An exposed helical surface poses a mixed chemical problem: a binder has to cover greasy side chains while accommodating the charged and polar groups beside them, which are costly to take out of water. The site considered here, on a dynein light chain from flowering plants (Mesangiospermae), is such a surface.

Target sequence: MLEGKALIDDTDMPLKMQIQAMASASQALDLYDVLDCKSIAAHIKKDFDTRYGNGWQCVVGSNFGCFFTHTKGSFIYFTLETLNFLIFKGASSPPSSP

Starting nanobody sequence: EVQLLESGGGEVQPGGSLRLSCAASGSSIGGAIMSWYRQAPGKQREWVSTIFGRDVTMYAESVKGRFTISRDNAKNTLYLQMSSLRAEDTAVYYCARLELPTYPGEPDTFYWGQGTLVTVKP

The predicted pose of the binder on its target:
Amino acid sequence: MLEGKALIDDTDMPLKMQIQAMASASQALDLYDVLDCKSIAAHIKKDFDTRYGNGWQCVVGSNFGCFFTHTKGSFIYFTLETLNFLIFKGASSPPSSP
Amino acid sequence: EVQLLESGGGEVQPGGSLRLSCAASGSSIGGAIMSWYRQAPGKQREWVSTIFGRDVTMYAESVKGRFTISRDNAKNTLYLQMSSLRAEDTAVYYCARLELPTYPGEPDTFYWGQGTLVTVKP
């Protein structure tokens, strides 16, 4: 049985980005089959690249392990329905200012 | 034009409950990003809760487990059910609609209601 509640497990994103992450994920689930995790992830990554600049990554699935480095304020991990969503911006160089 | 009108505020004792309503006109709230915010005297407006399409909900930590956001698409009305109220919940509560832009670089658009006062007596 699928339960339609969202749960944020961990994040350092500002609230507006958290809202956009949830909105983007919800939109992707309206467009693509829940089993088409690659298309779901691609949709979310493109949305974030467009809104916040290039370098975003997205992983979508029901069971995965993941280890990564991200820039400050650019990470969220959450569950929506039966899927886990990881969105982050990878670190390519140290930030030059806070 | 989009208009949002809050109601249901009032005085309540600690531990009490209220249900706030936000009647929307000019656009459907079904599938919209709808939120409640609040502003206590002398403080910045703070986020309380958001409901998205597919009835996904988010809550501020300070209200999680006590408040429930919901909507009735047939009545085009957003609700906030508040329980276990505390003095720190005293504030003017605002209904808001957020429209995220389609294209990069465009600002977010907020539509705000006028607010409804909730007072939790000490």
């Amino acid at each position: 049985m699928l339960e339609g509640k969202a749960l944020i497990d961990d994040t350092d994103m500002p609230l507006k980005m958290q809202i956009q992450a949830m909105a983007s994920a919800s939109q992707a689930l309206d467009l693509y089959d829940v089993l088409d995790c690659k298309s779901i992830a691609a949709h979310i990554k493109k949305d974030f690249d467009t809104r916040y600049g290039n370098g975003w990554q997205c992983v979508v699935g029901s069971n995965f392990g993941c280890f990564f480095t991200h820039t400050k304020g650019s990470f969220i991990y959450f569950t929506l329905e039966t899927l886990n969503f990881l969105i982050f911006k990878g670190a390519s160089s140290p930030p030059s200012s806070p | 034009e989009v208009q949002l009108l809050e109601s249901g505020g009032g005085e309540v004792q600690p531990g009490g409950s209220l249900r706030l309503s936000c009647a929307a006109s000019g656009s459907s709230i079904g599938g919209a990003i709808m939120s409640w915010y609040r502003q206590a005297p002398g403080k910045q407006r703070e986020w309380v809760s958001t409901i998205f399409g597919r009835d996904v909900t988010m809550y501020a930590e300070s209200v999680k487990g006590r408040f429930t956001i919901s909507r009735d698409n047939a009545k085009n009305t957003l609700y906030l059910q508040m329980s276990s109220l505390r003095a720190e919940d005293t504030a003017v509560y605002y209904c808001a609609r957020l429209e995220l832009p389609t294209y990069p670089g465009e600002p977010d658009t907020f539509y705000w209601g006028q607010g409804t006062l909730v007072t939790v007596k000490p």

All structures and outcomes here are computed, not measured. Each candidate is made from the best design so far, the incumbent, and compared with it. Edited residues always belong to the binder, and numbering runs sequentially along each chain rather than by an antibody scheme.

Q: Met58, in CDR2, rests against the target's helical Ile19 and Met22. Is Met58Phe a neutral edit as far as binding goes?

A: No, it is predicted to be detrimental. The candidate has no reliable bound arrangement, so its contacts are unknown. A rigid ring may fit poorly where flexible methionine can adapt.

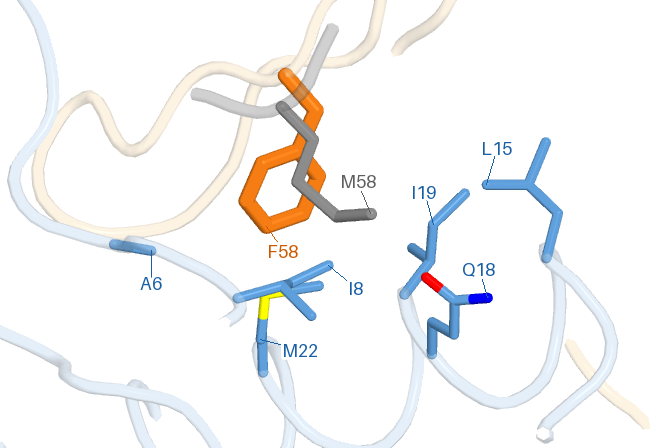
Met58Phe near target Leu15, Gln18, Ile19 and Met22, with the old side chain gray, the new one orange and target residues blue. Throughout, dashed lines are the polar contacts of just the one model drawn; the description keeps to bonds found in a majority of the models.

Q: Thr57, in CDR2, only grazes target Ala6. How does the Thr57Val candidate bind compared with the incumbent?

A: It is expected to bind about as well, and threonine stays. Valine makes no lasting target contact, and the hydroxyl it replaces probably contributes little.

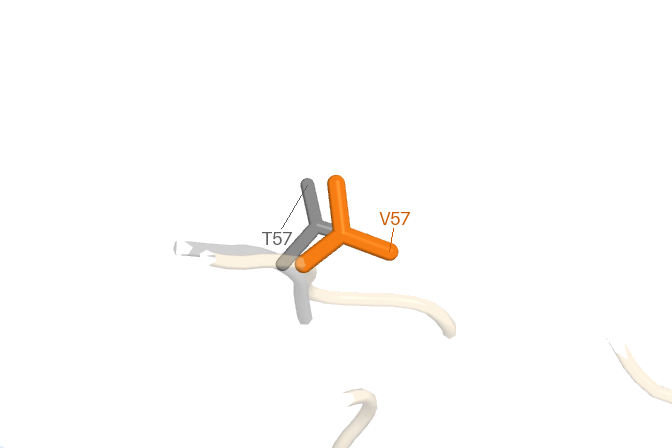
Thr57Val, with no target residue close enough to draw.

Q: Arg54, in CDR2, lies along target Ser26, Leu29 and Asp30 and forms salt bridges with Asp30 and Glu81. Any binding penalty from Arg54Pro?

A: Yes, a predicted penalty. No dependable complex emerges. Proline cannot form salt bridges and also restricts the backbone, and either could contribute.

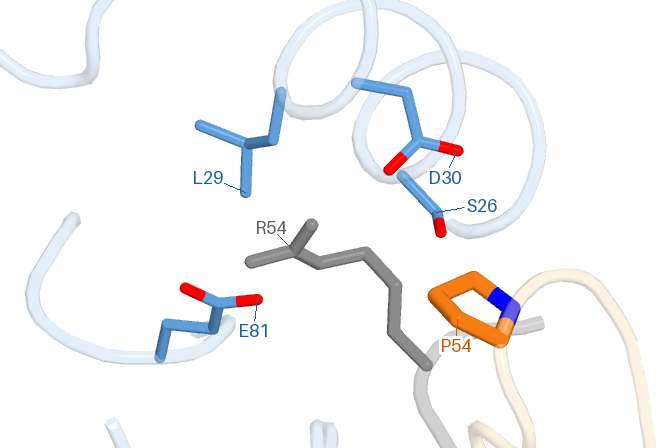
Arg54Pro beside target Ser26, Leu29, Asp30 and Glu81.

Q: Is Arg54Lys, at the same position between target Asp30 and Glu81, neutral for binding?

A: No, it is computed to be detrimental. The binder's placement is again uncertain. Lysine keeps the positive charge, so arginine's reach and broad, hydrogen-bonding guanidinium group probably matter too.

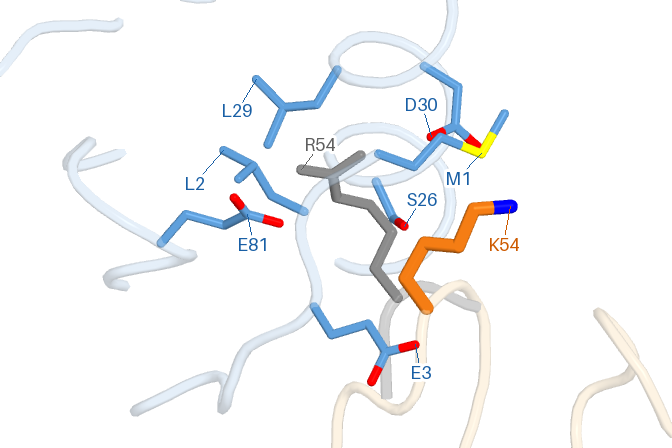
Arg54Lys with target residues including Ser26, Leu29, Asp30 and Glu81.

Q: The backbone of Gly53, in CDR2, hydrogen-bonds to target Ser26. How does Gly53Lys compare with the incumbent?

A: Its predicted binding is much the same, so glycine stays. Lysine forms a salt bridge with target Asp30. Elsewhere, binder Trp47 reaches target Ile19 and binder Asp108 pairs with target Arg51, while binder Pro101 loses its backbone hydrogen bond to that arginine. The gains and the loss may cancel.

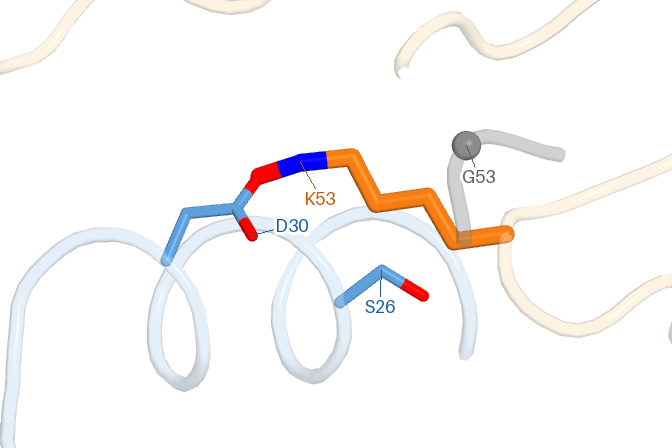
Gly53Lys beside target Ser26 and Asp30.

Q: Asp55, in CDR2, just brushes Gly4 in a target loop. Any binding penalty from Asp55Asn?

A: None; it is a predicted bonus, and this candidate becomes the incumbent. Asparagine makes the same faint contact, so contacts do not explain the gain. Removing a negative charge may help at a site that includes the target's acidic Glu3, Asp30 and Glu81.

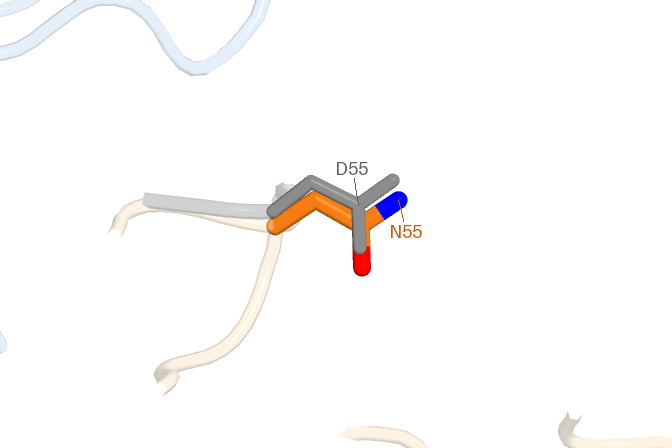
Asp55Asn, with no target residue within drawing range.

Q: Asn55 now sits at the fringe of target Gly4. Is Asn55His neutral for binding?

A: No, it is predicted to be highly detrimental. There is no trustworthy bound structure to inspect. The larger ring may disturb the loop next to binder Arg54, even from a position with little direct contact.

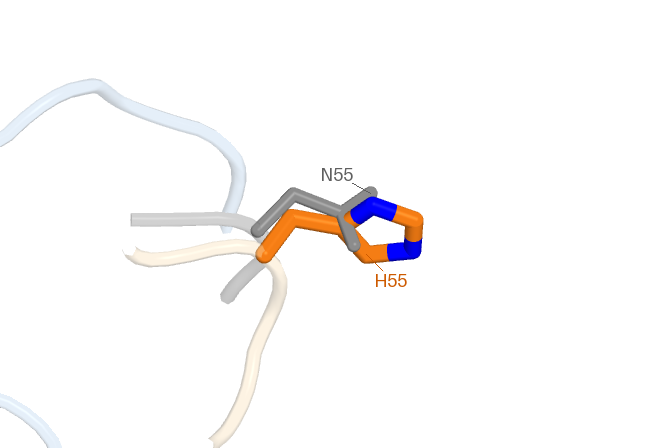
Asn55His, with no target residue near enough to show.

Q: Val56, in CDR2, sits against target Gly4 and Leu80. How does Val56Met bind relative to the incumbent?

A: It is expected to bind more weakly. Methionine keeps target Leu80 and trades Gly4 for Ala6 and Met22. Reaching further brings no advantage, perhaps because compact valine fits with less strain and has less freedom to lose.

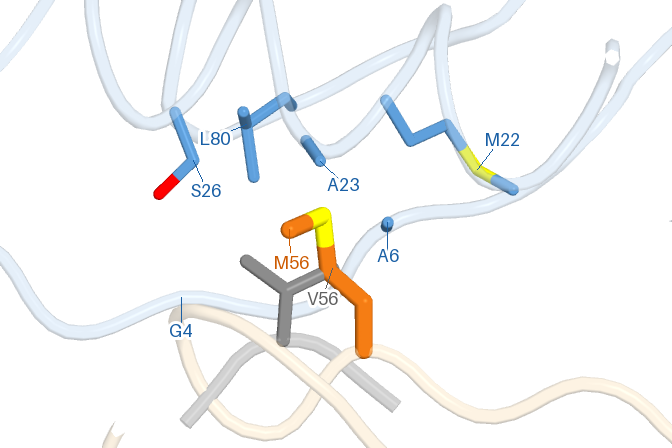
Val56Met among target Gly4, Ala6, Met22 and Leu80.

Q: Phe52, in CDR2, covers Ile19, Met22 and Ala23 on the target helix. Any binding penalty from Phe52Leu?

A: None; it is a large predicted bonus, and the edit is carried forward. Leucine contacts target Met22 and Ala23. Binder Met58 now reaches target Gln18, binder Leu100 gains a backbone hydrogen bond to target Arg51, and binder Phe110 meets target Lys16. The smaller hydrophobic side chain probably lets both CDR2 and CDR3 settle more closely.

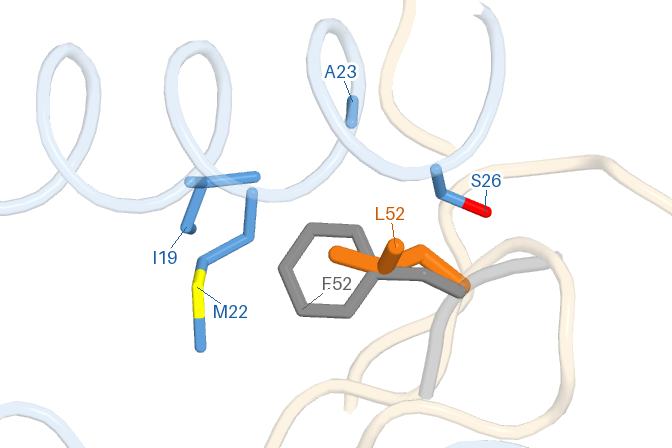
Phe52Leu against target Ile19, Met22, Ala23 and Ser26.

Q: Arg54 retains its contacts, including the bridges to target Asp30 and Glu81, and now shares a backbone hydrogen bond with target Gly4. Is Arg54Tyr neutral for binding?

A: No, it is computed to be strongly detrimental. Tyrosine lies against target Ser26, Leu29, Asp30 and Glu81, but the salt bridges and backbone bond disappear, and binder Val56 leaves target Gly4. Covering this patch apparently cannot substitute for pairing its charges.

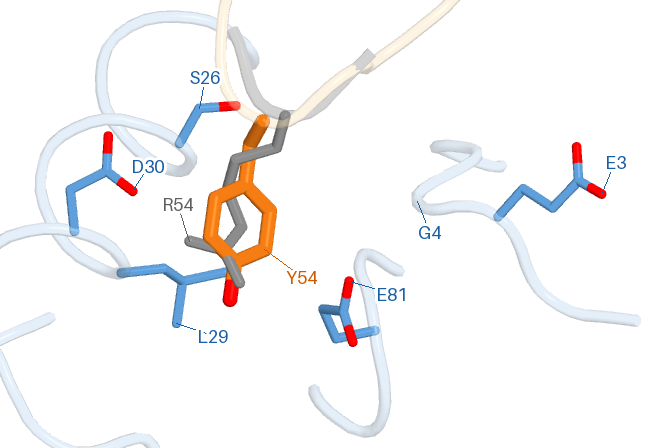
Arg54Tyr near target Gly4, Ser26, Leu29, Asp30 and Glu81.

Q: Arg54 bridges target Asp30 and Glu81, while Val56 now touches target Gly4 and Met22. How does Arg54Lys + Val56Ile compare with the incumbent?

A: Its modelled binding is weaker. Lysine retains only the bridge to target Asp30, isoleucine meets target Ser26 and Leu80, and binder Gly53 loses its hydrogen bond to Ser26. Lysine alone was unfavorable earlier and may account for this result; isoleucine's own effect is unknown.

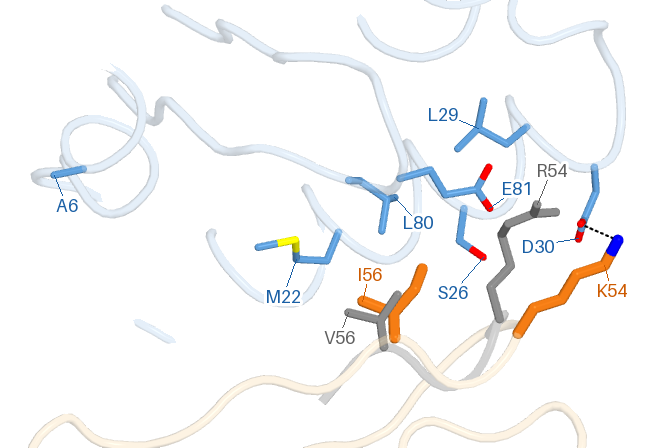
Arg54Lys + Val56Ile near target Met22, Ser26, Asp30, Leu80 and Glu81.

Q: Arg54 pairs with the same target acids, and Thr102, in CDR3, skims target Thr50 and Arg51. Any binding penalty from Arg54Leu + Thr102Glu?

A: Yes, a large predicted penalty. The binder cannot be placed with confidence. Losing arginine's salt bridges is a plausible cause, given the other replacements there, but the two edits cannot be separated.

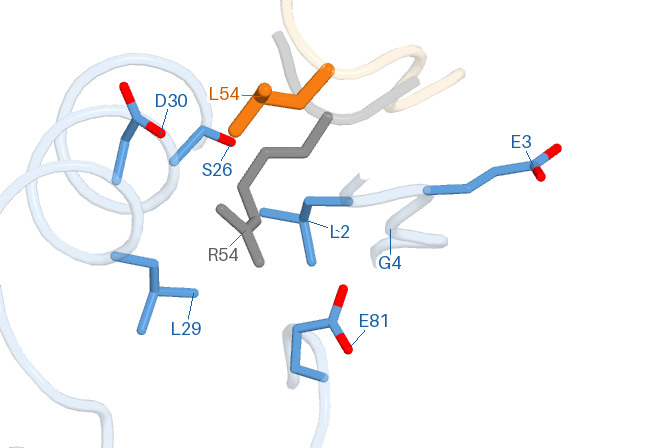
Arg54Leu near target Gly4, Ser26, Leu29, Asp30 and Glu81.

Q: In CDR3, the backbone of Pro101 hydrogen-bonds to target Arg51, and Tyr103 leans on target Thr50. Is Pro101Gln + Tyr103Arg neutral for binding?

A: No, it is predicted to be beneficial, and both edits join the incumbent. Gln101 keeps the backbone bond, adds a hydrogen bond to the backbone of target Arg51 and rests on target Tyr52. Arg103 only grazes target Thr50 and Arg51. Binder Leu100 also gains target Ile19, and binder Pro104 gains Tyr52. The contacts point toward glutamine, but neither edit is tested alone.

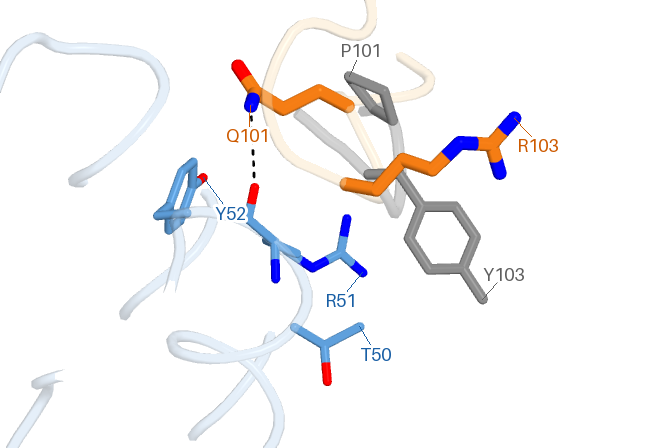
Pro101Gln + Tyr103Arg beside target Thr50, Arg51 and Tyr52.

Q: Leu98, in CDR3, makes marginal contact with target Ile19. How does Leu98Asp bind compared with the incumbent?

A: It is expected to bind more weakly. Aspartate merely brushes target Lys16. Binder Leu100 loses target Ile19, and binder Gln101 loses both target Tyr52 and its bond to the Arg51 backbone. Leucine may therefore support the loop shape that positions its neighbors.

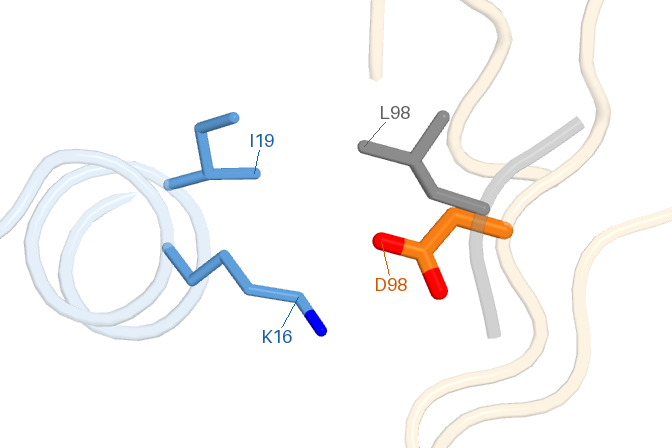
Leu98Asp near target Lys16 and Ile19.

Q: Asp108, in CDR3, lies against target Lys16 and forms a salt bridge with it. Any binding penalty from Asp108Glu?

A: Yes, a computed penalty. Glutamate keeps both interactions, but binder Leu100 loses its backbone hydrogen bond to target Arg51. Accommodating the extra methylene may shift the loop.

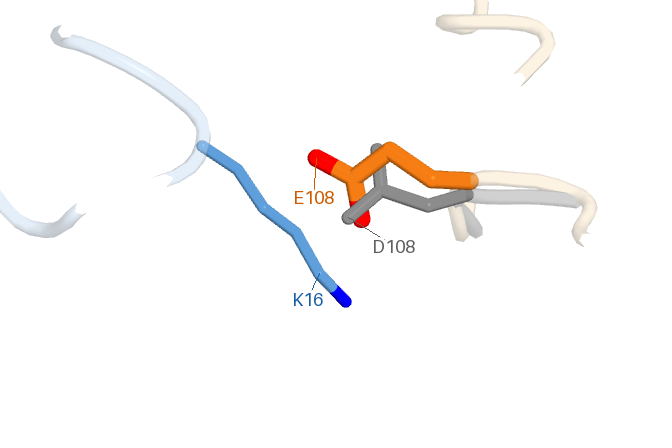
Asp108Glu beside target Lys16.

Q: Arg103, in CDR3, has only glancing contact with target Thr50 and Arg51. Is Arg103Lys neutral for binding?

A: Yes, it is predicted to be about neutral, and arginine stays. Lysine makes the same light contacts, suggesting that this position has no special need for a guanidinium group.

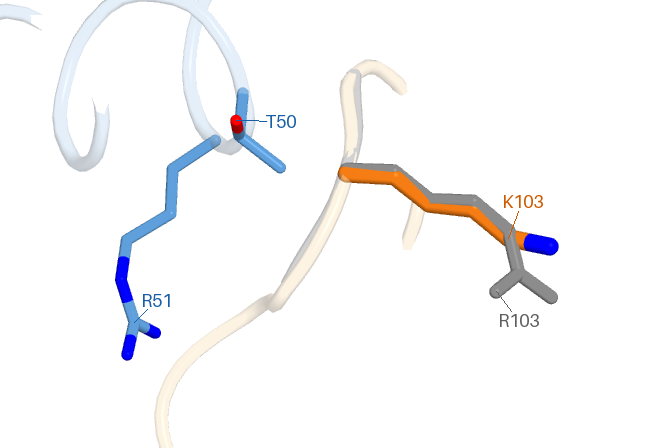
Arg103Lys near target Thr50 and Arg51.

Q: In CDR2, Asn55 skims target Gly4, and Met58 spans target Gln18, Ile19 and Met22. How does Asn55Asp + Met58Val compare with the incumbent?

A: Its predicted binding is far weaker. Aspartate still skims Gly4, while valine reaches only Met22. Binder Leu100 loses target Lys16 and Ile19, and binder Gln101 loses its bond to the backbone of target Arg51. The candidate reverses an earlier favorable edit and shortens a hydrophobic side chain; both may contribute, in unknown proportions.

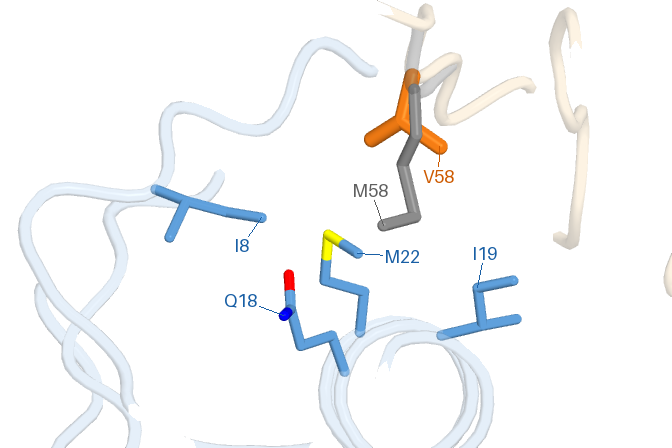
Met58Val near target Ile8, Gln18, Ile19 and Met22.

Q: Phe110, in CDR3, rests against target Lys16. Any binding penalty from Phe110Asp?

A: Essentially none is predicted, and no bonus either, so phenylalanine stays. Aspartate forms a salt bridge with Lys16, while binder Asp108 loses its close packing there and binder Leu100 leaves target Ile19. The new charge pair may just offset the lost packing.

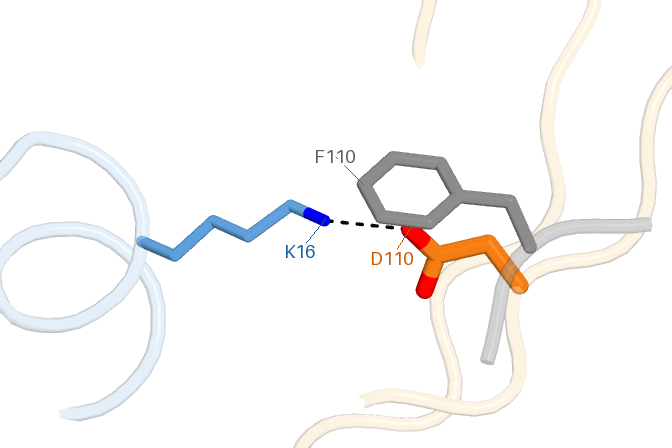
Phe110Asp beside target Lys16.

The best design overall carries Phe52Leu + Asp55Asn + Pro101Gln + Tyr103Arg and is predicted to bind far better than the start, with a confidently modelled interface.

Final sequence: EVQLLESGGGEVQPGGSLRLSCAASGSSIGGAIMSWYRQAPGKQREWVSTILGRNVTMYAESVKGRFTISRDNAKNTLYLQMSSLRAEDTAVYYCARLELQTRPGEPDTFYWGQGTLVTVKP

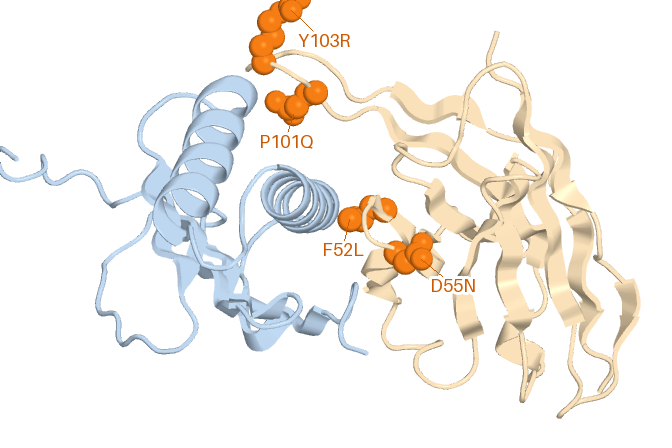
The whole final complex, with the target pale blue, the binder pale orange and side chains that differ from the start as orange spheres.

For this target, the predictions favor moderately sized, nonaromatic hydrophobic side chains over the helix bearing Ile19, Met22 and Ala23. Binder Leu52, Val56, Met58 and Leu100 supply them, joined by binder Ile33 and Thr50, while framework Trp47 covers target Leu15. Around that core, they favor charges with the appropriate reach: arginine at binder position 54 for target Asp30 and Glu81, and aspartate at 108 for target Lys16. Hydrogen bonds complete the interface, from binder Gly53 to target Ser26 and from binder Leu100 and Gln101 to target Arg51, with Gln101 favored in combination with a basic residue at 103.

The predictions also favor keeping binder Asn55 and Leu98, despite their slight contacts. They argue against phenylalanine at binder positions 52 and 58, methionine at 56, a longer acid at 108, aspartate at 55 or 98, histidine at 55 and every tested replacement of Arg54. Binder positions 53, 57, 103 and 110 tolerate the single edits tried, and an added salt bridge at 53 or 110 brings no predicted gain.